# Reading the interface between a nanobody and a zinc-binding protein

The starting design is a 113-residue nanobody (VHH) aimed at a zinc-binding protein, or possibly one domain of it. All structures here are computed, and the effect of each sequence change is inferred from them rather than measured.

Target: MSTTEKPSGTPETALFVCFGGMSNVGTLTGLAGLEVMKQLGRQKACIFCLGGLPTQAPTVLKATEGAQHIITVDGCSINCARKLVEAAGFTPDRSLTLVTDCEIPKKSSFDFTEEDVQKVVRAILEALEEIEADKAAEAQTAP

Starting design: QVQLQESGGGLVQAGGSLRLSCAASGNTYSILATGWYRQAPGKEREFVAAISRSGYTRYADSVKGRFTISRDNAKNTVYLQMNSLKPEDTAVYYCASGLPDYWGQGTQVTVSS

Predicted structure:
């Protein structure tokens, strides 16, 4: 029986955030993503280097291949993070777009409240929670 | 570290009901979903139902409409309400969490015809 040991530095969930701080919703992706990472610990969820995908950085590609789940978080409907993840050959388990999925209007960089941050944190956490429930159903049907 | 403890199993006639409980203790803040599984003698363990911390649920086809999973976040407890029980539901029922990394010790459910 394999020890089930995984590389200790490989986070379970890769979070890719657009963090396009030209707008409030882009700023929120980074702030909320960081808060999720702080709440769950980096082994459970970690923000990955989005720029490593189009630059094909070997460390980022390898880490992304090793992650069990991928979530993308984009501020606006351009969906840059989702598109970059998909262009690199990965399929997100969940994709969030804050203007639609959290109904946060696009405004300038810092035009948001702490309530907005917590709303996005909750959305990311709920996505992770659903992934875990789905994986529970899938994992136990395999030998 | 998380500990899970099942309770509520027993013997019941076909058509009857039981409610299982799964109480979690320890570092429960990282539990994002909890599931119920069952294993009958000589068979592989199979998925029954799961519930996320926010209430998103999944059910095996064989139990849909008869079983309901729920949770009480204040008590860190997940419940499995089992109605219209059949002899084929006879199994040891386990709760588990953490993809799953943590398992309870199991509770026997026996449905007599």
């Amino acid at each position: 029986m394999s020890t089930t040991e995984k590389p200790s530095g490989t986070p379970e969930t890769a979070l890719f955030v657009c963090f396009g701080g030209m707008s409030n919703v882009g700023t929120l992706t980074g702030l909320a993503g960081l808060e999720v990472m702080k709440q769950l610990g980096r082994q459970k969820a970690c923000i990955f280097c989005l720029g490593g995908l189009p630059t094909q950085a070997p460390t980022v590609l390898k880490a992304t291949e090793g992650a069990q789940h991928i979530i993308t978080v984009d501020g606006c409907s351009i969906n840059c993070a989702r598109k970059l993840v998909e262009a690199a050959g990965f399929t997100p388990d969940r994709s969030l777009t804050l203007v639609t999925d959290c109904e946060i209007p696009k405004k300038s960089s810092f035009d948001f409240t702490e309530e907005d941050v917590q709303k996005v944190v909750r959305a990311i956490l709920e996505a992770l929670e659903e992934i875990e429930a789905d994986k529970a159903a899938e994992a136990q049907t395999a030998p | 570290q998380v500990q899970l403890q099942e309770s509520g199993g027993g013997l019941v006639q076909a058509g009857g009901s039981l409610r299982l409980s799964c109480a979690a203790s320890g570092n429960t803040y990282s539990i994002l979903a909890t599931g119920w599984y069952r294993q009958a003698p000589g068979k592989e363990r199979e998925f029954v139902a799961a519930i996320s911390r926010s209430g998103y649920t999944r059910y095996a086809d064989s139990v849909k409409g008869r079983f309901t999973i729920s949770r009480d976040n204040a008590k860190n407890t997940v419940y499995l309400q089992m109605n219209s029980l059949k002899p084929e539901d006879t199994a040891v029922y386990y709760c588990a969490s953490g993809l799953p990394d943590y398992w309870g010790q199991g509770t026997q459910v026996t449905v007599s015809s």

Numbering is sequential along each chain, not by an antibody scheme. The binder lies mainly along a glutamate-rich helix near the target's C-terminus. Its CDR1 loop meets target Lys44 and Glu132, CDR2 covers target Glu129 to Ala137, and CDR3 reaches target Glu12 and Lys135. Framework residues Tyr37 and Phe47 meet the helix around target Ala136.

Each trial modifies the best design so far and is compared with it. Only improvements are carried forward.

## Trial 1: p.Leu32Tyr

Is the p.Leu32Tyr version a better binder than the starting design?

Prediction: No, it is a far poorer binder. In CDR1, Leu32 nestles against target Lys44, Leu128, Glu129 and Glu132. With tyrosine, no reliable binding arrangement emerges, perhaps because the larger, rigid ring cannot fit that space.

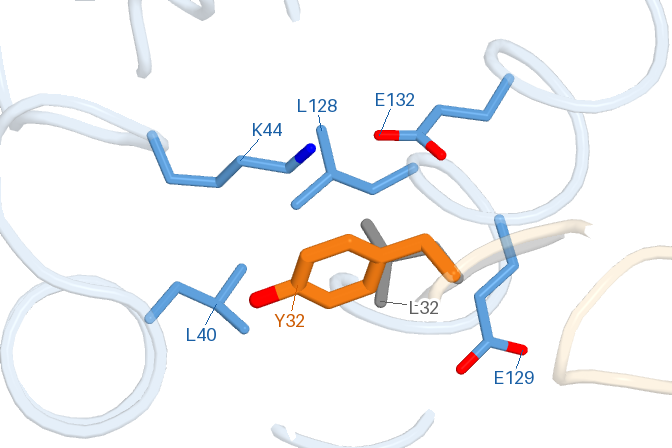
p.Leu32Tyr laid onto the earlier pose near target Lys44, Leu128 and Glu132, with the old side chain gray, the new one orange and target residues blue. Only one of the repeated predictions is pictured each time, with dashes for its possible hydrogen bonds; a bond that most other predictions lack is treated as absent in the text.

## Trial 2: p.Tyr56Arg

Does binding get worse or better with p.Tyr56Arg?

Prediction: Much worse, most likely. Tyr56 in CDR2 rests on target Glu130, Ala133 and Asp134, hydrogen-bonding to the last. Arginine might seem suited to these acidic neighbours, yet the variant cannot be placed with confidence. The ring's flat surface may matter more than added charge.

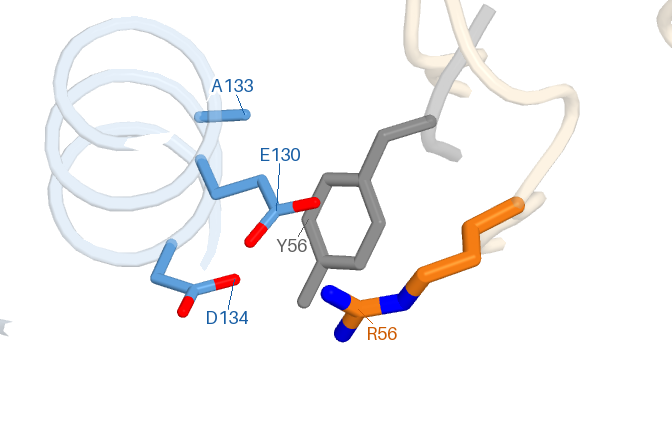
p.Tyr56Arg with target Glu130, Ala133 and Asp134.

## Trial 3: p.Ala33His

What is the call on p.Ala33His: keep, cut or indifferent?

Prediction: Cut; binding worsens sharply. The methyl group of Ala33 in CDR1 lies against target Glu132 and Ala133. Histidine leaves the docking uncertain, suggesting too little room for a ring so near the helix.

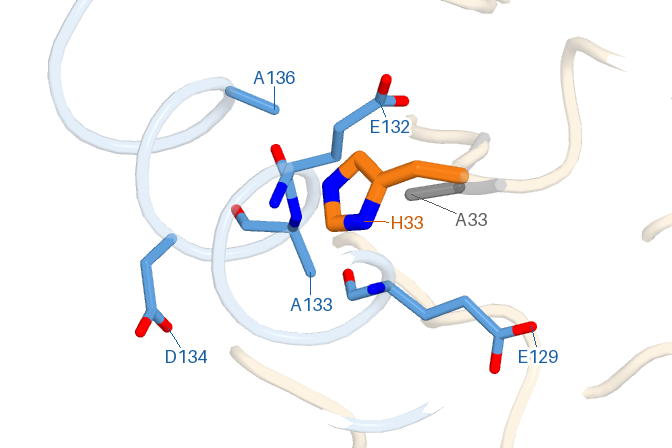
p.Ala33His laid onto the earlier pose, with target Glu132 and Ala133.

## Trial 4: p.Leu32Met and p.Ser54Ala

Do p.Leu32Met and p.Ser54Ala give tighter, looser or the same binding?

Prediction: Far looser, with no dependable pose. Methionine replaces the branched leucine beside target Leu128 with a more flexible chain. Alanine removes the hydroxyl of CDR2's Ser54, which hydrogen-bonds to target Glu129 through both side chain and backbone. Either replacement could be responsible.

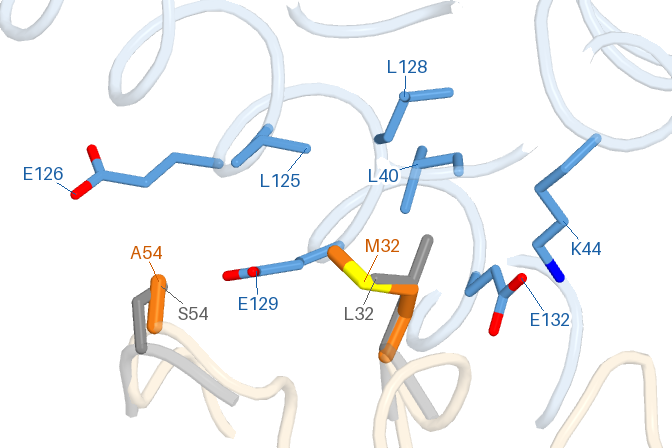
p.Leu32Met and p.Ser54Ala laid onto the earlier pose, with target Lys44, Leu128 and Glu129.

## Trial 5: p.Pro100Gln

Will p.Pro100Gln let the binder engage the target more strongly?

Prediction: Yes, more strongly. Pro100 in CDR3 has no consistent target contact, whereas glutamine reaches target Ala139. Neighbouring Leu99 loses its packing against target Glu12, but the longer side chain or freer backbone may compensate. Gln100 joins the best design so far.

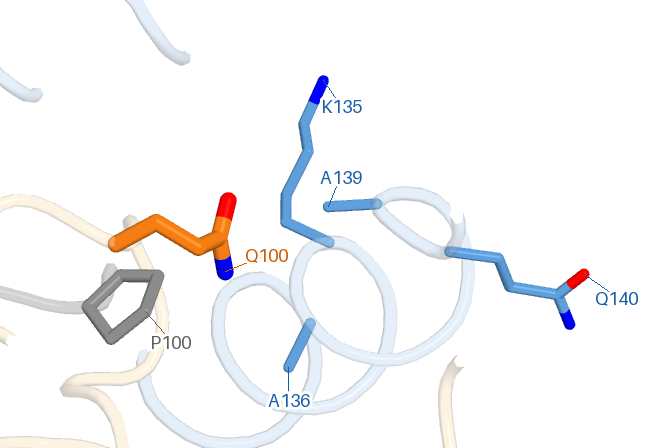
p.Pro100Gln with target Lys135, Ala136 and Ala139.

## Trial 6: p.Gly98Thr and p.Asp101Ala

How do p.Gly98Thr and p.Asp101Ala change binding?

Prediction: They erode it severely. In CDR3, Gly98 grazes target Glu132, Lys135 and Ala136, while Asp101 sits near the similarly charged target Glu12. Alanine should ease that repulsion, but the pair yields no trustworthy pose. Threonine may crowd the helix, though the two effects cannot be separated.

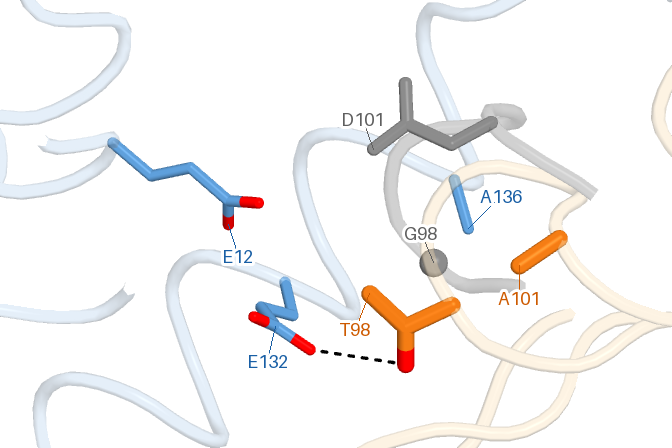
p.Gly98Thr and p.Asp101Ala with target Glu12, Glu132 and Ala136.

## Trial 7: p.Leu32Tyr

With Gln100 present, does p.Leu32Tyr make a better binder than the best design so far?

Prediction: No, a much poorer one. Leu32 still lies among target Lys44, Leu128, Glu129 and Glu132, and tyrosine again leaves the binding arrangement unresolved. The CDR3 change apparently makes no room here.

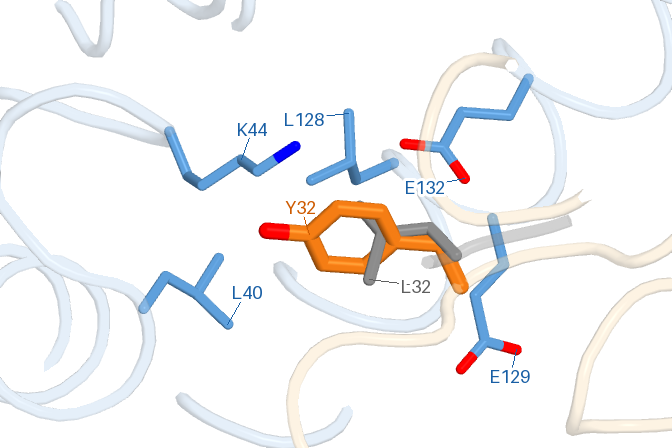
p.Leu32Tyr with target Lys44, Leu128, Glu129 and Glu132.

## Trial 8: p.Ser30Ile

Is binding worse or better with p.Ser30Ile?

Prediction: Better, most likely. Ser30 in CDR1 only brushes target Lys44, while Ile30 forms a backbone hydrogen bond to it. Because that bond uses the main chain, isoleucine may help indirectly, by positioning the loop. Ile30 is carried forward.

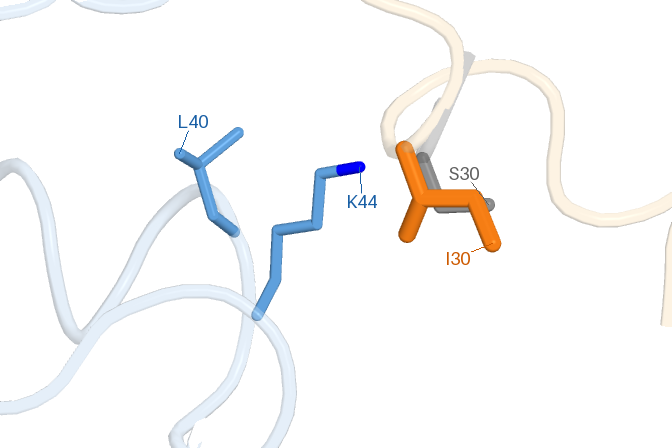
p.Ser30Ile with target Leu40 and Lys44.

## Trial 9: p.Tyr29His and p.Arg53Leu

Keep, cut or indifferent: what is the call on p.Tyr29His with p.Arg53Leu?

Prediction: Cut; binding worsens. Tyr29 in CDR1 leans on target Leu40, whereas the smaller histidine only skims target Gln39 and Leu40. In CDR2, Leu53 keeps arginine's packing against target Glu129 but cannot form its salt bridge. Either loss could explain the decline.

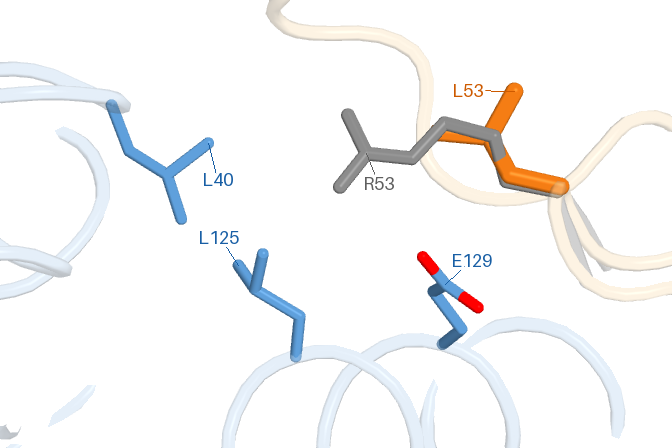
p.Arg53Leu with target Leu40, Leu125 and Glu129.

## Trial 10: p.Ser54Ile

What is the verdict on p.Ser54Ile: tighter, looser or the same?

Prediction: Much looser, and the binder finds no convincing position. Isoleucine cannot reproduce serine's side-chain hydrogen bond to target Glu129 and brings hydrophobic bulk to a charged surface. The alanine in trial 4 also lacks the hydroxyl, consistent with that group mattering.

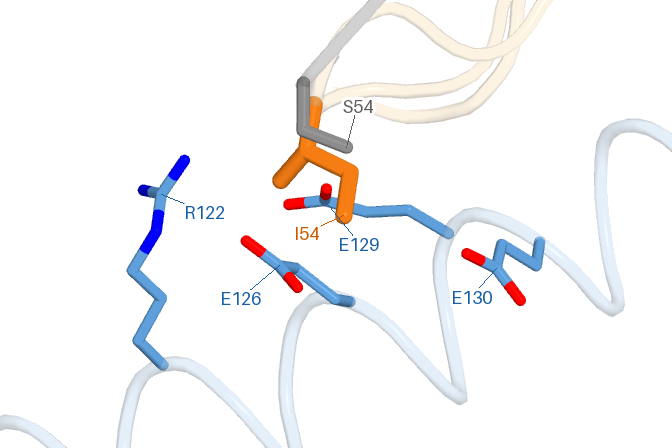
p.Ser54Ile laid onto the earlier pose, with target Glu126, Glu129 and Glu130.

## Trial 11: p.Ser52Val and p.Leu99Asn

Will p.Ser52Val and p.Leu99Asn strengthen engagement of the target?

Prediction: Yes, the binder engages more strongly. Val52 in CDR2 lies against target Glu129, as serine does. In CDR3, Leu99 touches target Glu12, His69, Glu132 and Lys135; asparagine keeps the two glutamate contacts and adds a hydrogen bond to Glu12, plausibly suiting this polar patch.

Elsewhere, binder Gln100 gains a hydrogen bond to the backbone of target Lys135. Contact with target Ala133 passes from binder Ala33 to Arg58, and binder Arg53 loses its packing and salt bridge with target Glu129, so that bridge appears dispensable here. Both replacements are carried forward, and neither can be credited alone.

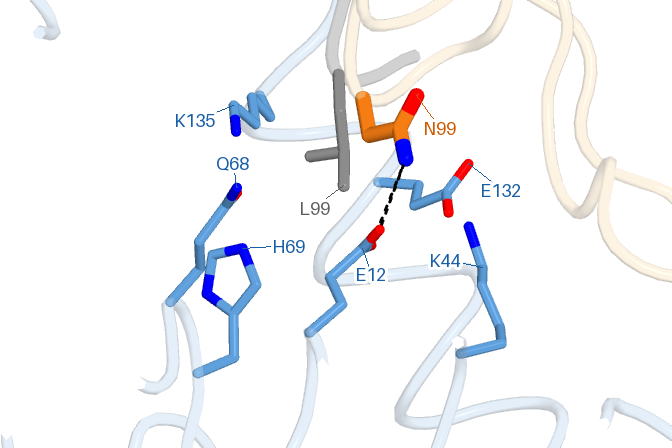
p.Leu99Asn with target Glu12, His69, Glu132 and Lys135.

## Trial 12: p.Leu32Glu and p.Ala50Thr

What do p.Leu32Glu and p.Ala50Thr do to binding?

Prediction: They erode it greatly, leaving no credible pose. Leu32 now contacts target Leu40, Lys44, Leu128 and Glu132, so glutamate would put a charge beside two leucines and another acid. Threonine enlarges CDR2's Ala50, which just grazes target Ala136. The glutamate is a plausible cause, but is not tested alone.

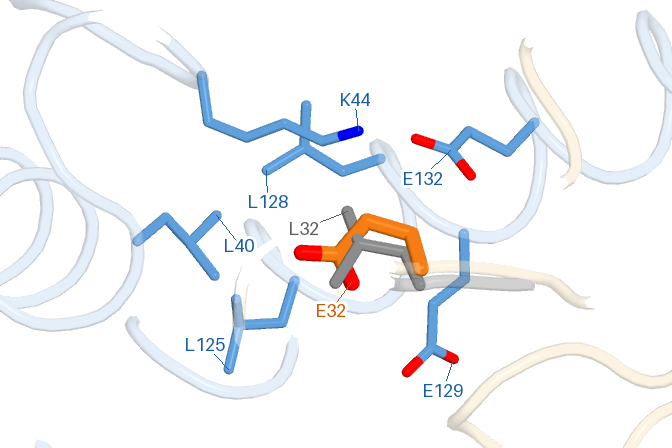
p.Leu32Glu laid onto the earlier pose, with target Leu40, Lys44, Leu128 and Glu132.

## Trial 13: p.Ile30Pro

Is the p.Ile30Pro version a better binder than the best design so far?

Prediction: No, it is a poorer binder. Proline retains both the backbone hydrogen bond and the packing that Ile30 now makes with target Lys44. The contacts do not explain the decline.

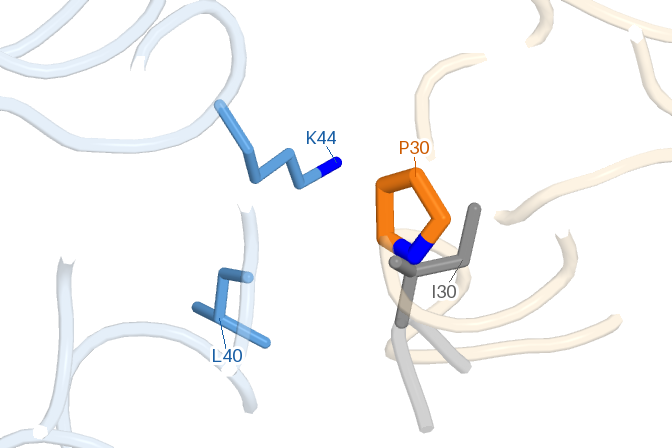
p.Ile30Pro with target Leu40 and Lys44.

## Trial 14: p.Leu32Tyr

With Ile30, Val52 and Asn99 added, does p.Leu32Tyr make binding worse or better?

Prediction: Far worse, most likely. Leucine's fit among target Leu40, Lys44, Leu128 and Glu132 gives way to an undetermined pose. The same result in three backgrounds suggests that the site itself excludes tyrosine.

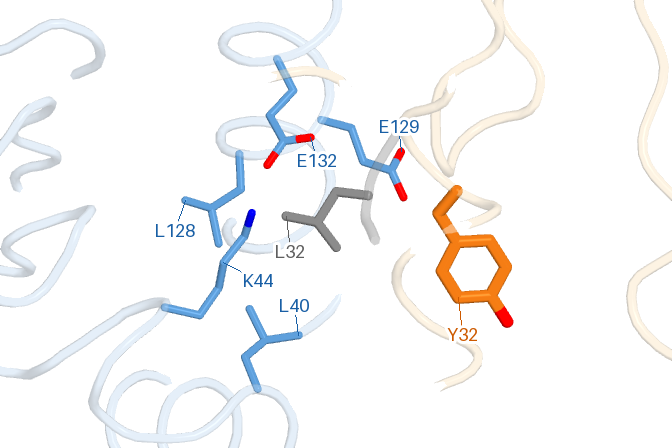
p.Leu32Tyr laid onto the earlier pose, with target Leu40, Lys44, Leu128 and Glu132.

## Trial 15: p.Ile30Leu

What is the call on p.Ile30Leu: keep, cut or indifferent?

Prediction: Cut; binding worsens. Leucine preserves the same backbone bond and packing with target Lys44, so again the contacts offer no explanation. Isoleucine branches closer to the backbone and may shape the loop in a way serine, proline and leucine do not.

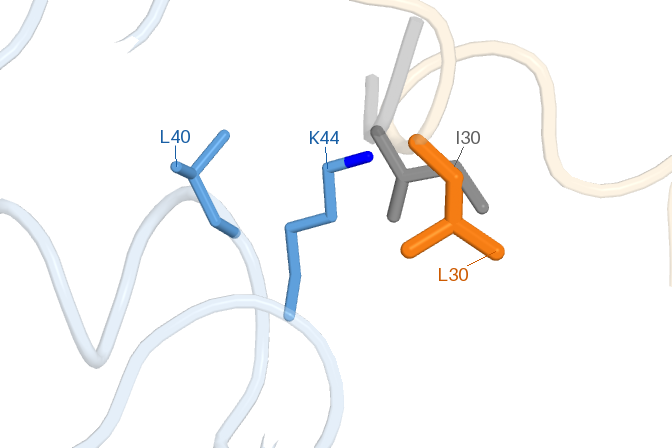
p.Ile30Leu with target Leu40 and Lys44.

## Trial 16: p.Gln100Val

Does p.Gln100Val give tighter, looser or the same binding?

Prediction: Far looser. Glutamine's hydrogen bond to the backbone of target Lys135 disappears, and valine hardly reaches target Ala139. Binder Asn99 gains a hydrogen bond to target His69 but stops packing against target Glu12. Since proline also does worse, glutamine's reach and polarity probably matter more than backbone freedom alone.

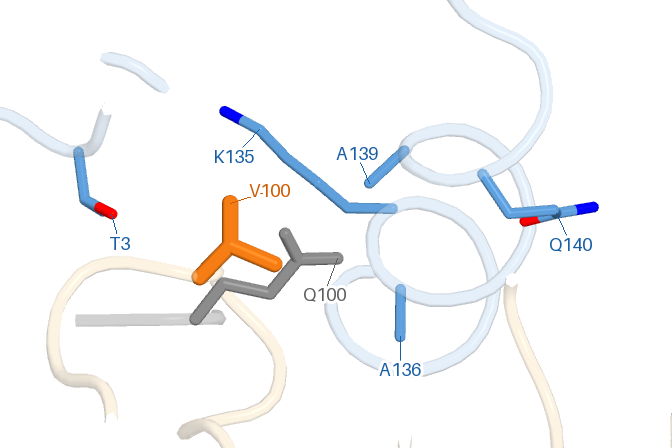
p.Gln100Val with target Lys135, Ala136 and Ala139.

## Trial 17: p.Gly98Glu

Will p.Gly98Glu let the binder engage the target more strongly?

Prediction: No, much less strongly. Gly98 now shares a backbone-to-backbone hydrogen bond with target Ala136, and glutamate leaves no reliable docking. Such a close approach may allow no side chain, which would also fit the threonine in trial 6. Repulsion from target Glu132 could contribute.

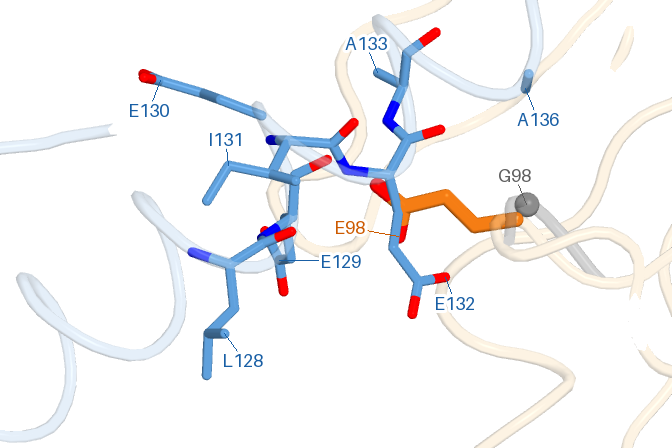
p.Gly98Glu laid onto the earlier pose, with target Glu132, Ala133 and Ala136.

## Trial 18: p.Asn99Tyr

How does p.Asn99Tyr change binding?

Prediction: It erodes binding heavily. Asparagine's hydrogen bond and packing with target Glu12 are lost, and the binder shifts, with tyrosine lying against target Glu132 and Lys135. The ring is probably too large for the spot asparagine occupies.

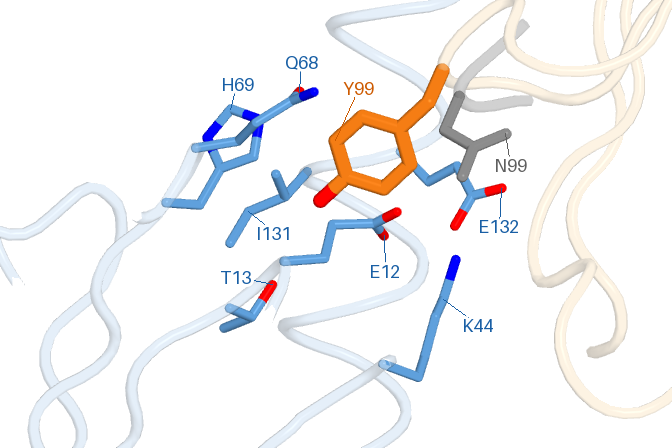
p.Asn99Tyr with target Glu12, His69 and Glu132.

## The resulting design

The overall best comes from trial 11 and carries p.Ser30Ile, p.Ser52Val, p.Leu99Asn and p.Pro100Gln. It is predicted to bind far better than the starting design, with a confidently modelled interface.

Final design: QVQLQESGGGLVQAGGSLRLSCAASGNTYIILATGWYRQAPGKEREFVAAIVRSGYTRYADSVKGRFTISRDNAKNTVYLQMNSLKPEDTAVYYCASGNQDYWGQGTQVTVSS

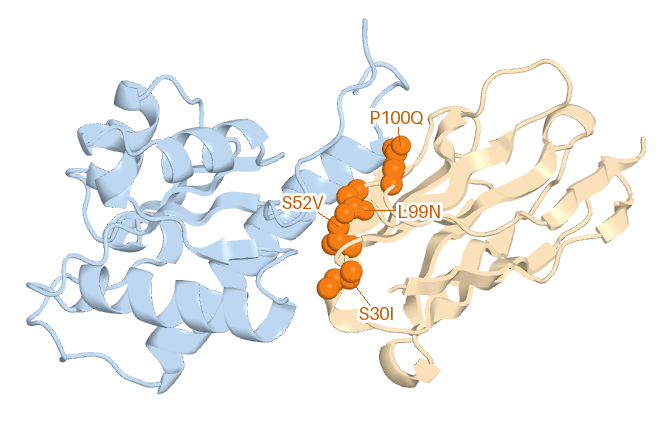
The final complex, with the target pale blue, the binder pale orange and side chains that differ from the start as orange spheres.

## What this target wants from a binder

In CDR1, the predictions favor leucine at 32, filling the site between target Leu40, Lys44, Leu128 and Glu132, and a small alanine at 33. Position 30 does best with isoleucine beside target Lys44, while binder Tyr29 covers target Leu40.

In CDR2, they favor serine at 54, hydrogen-bonding to target Glu129, and tyrosine over arginine at 56, although Tyr56 is not among the final contacts. Binder Val52 rests on target Glu129, and binder Arg58 forms a salt bridge with target Asp134. Arg58 is never varied, nor are framework Tyr37 and Phe47 around target Ala136.

In CDR3, they favor glycine at 98, close to target Ala136, followed by neutral amides: asparagine at 99 for target Glu12 and glutamine at 100 for the backbone of target Lys135. Binder Asp101 remains near target Glu12, and removing that charge alone is untested.

The predictions argue against rings at binder positions 32, 33 and 99, added bulk at 98, and nonpolar side chains at 54 and 100. On this acidic surface, close fit and well-placed hydrogen bonds appear to count for more than simply adding positive charge.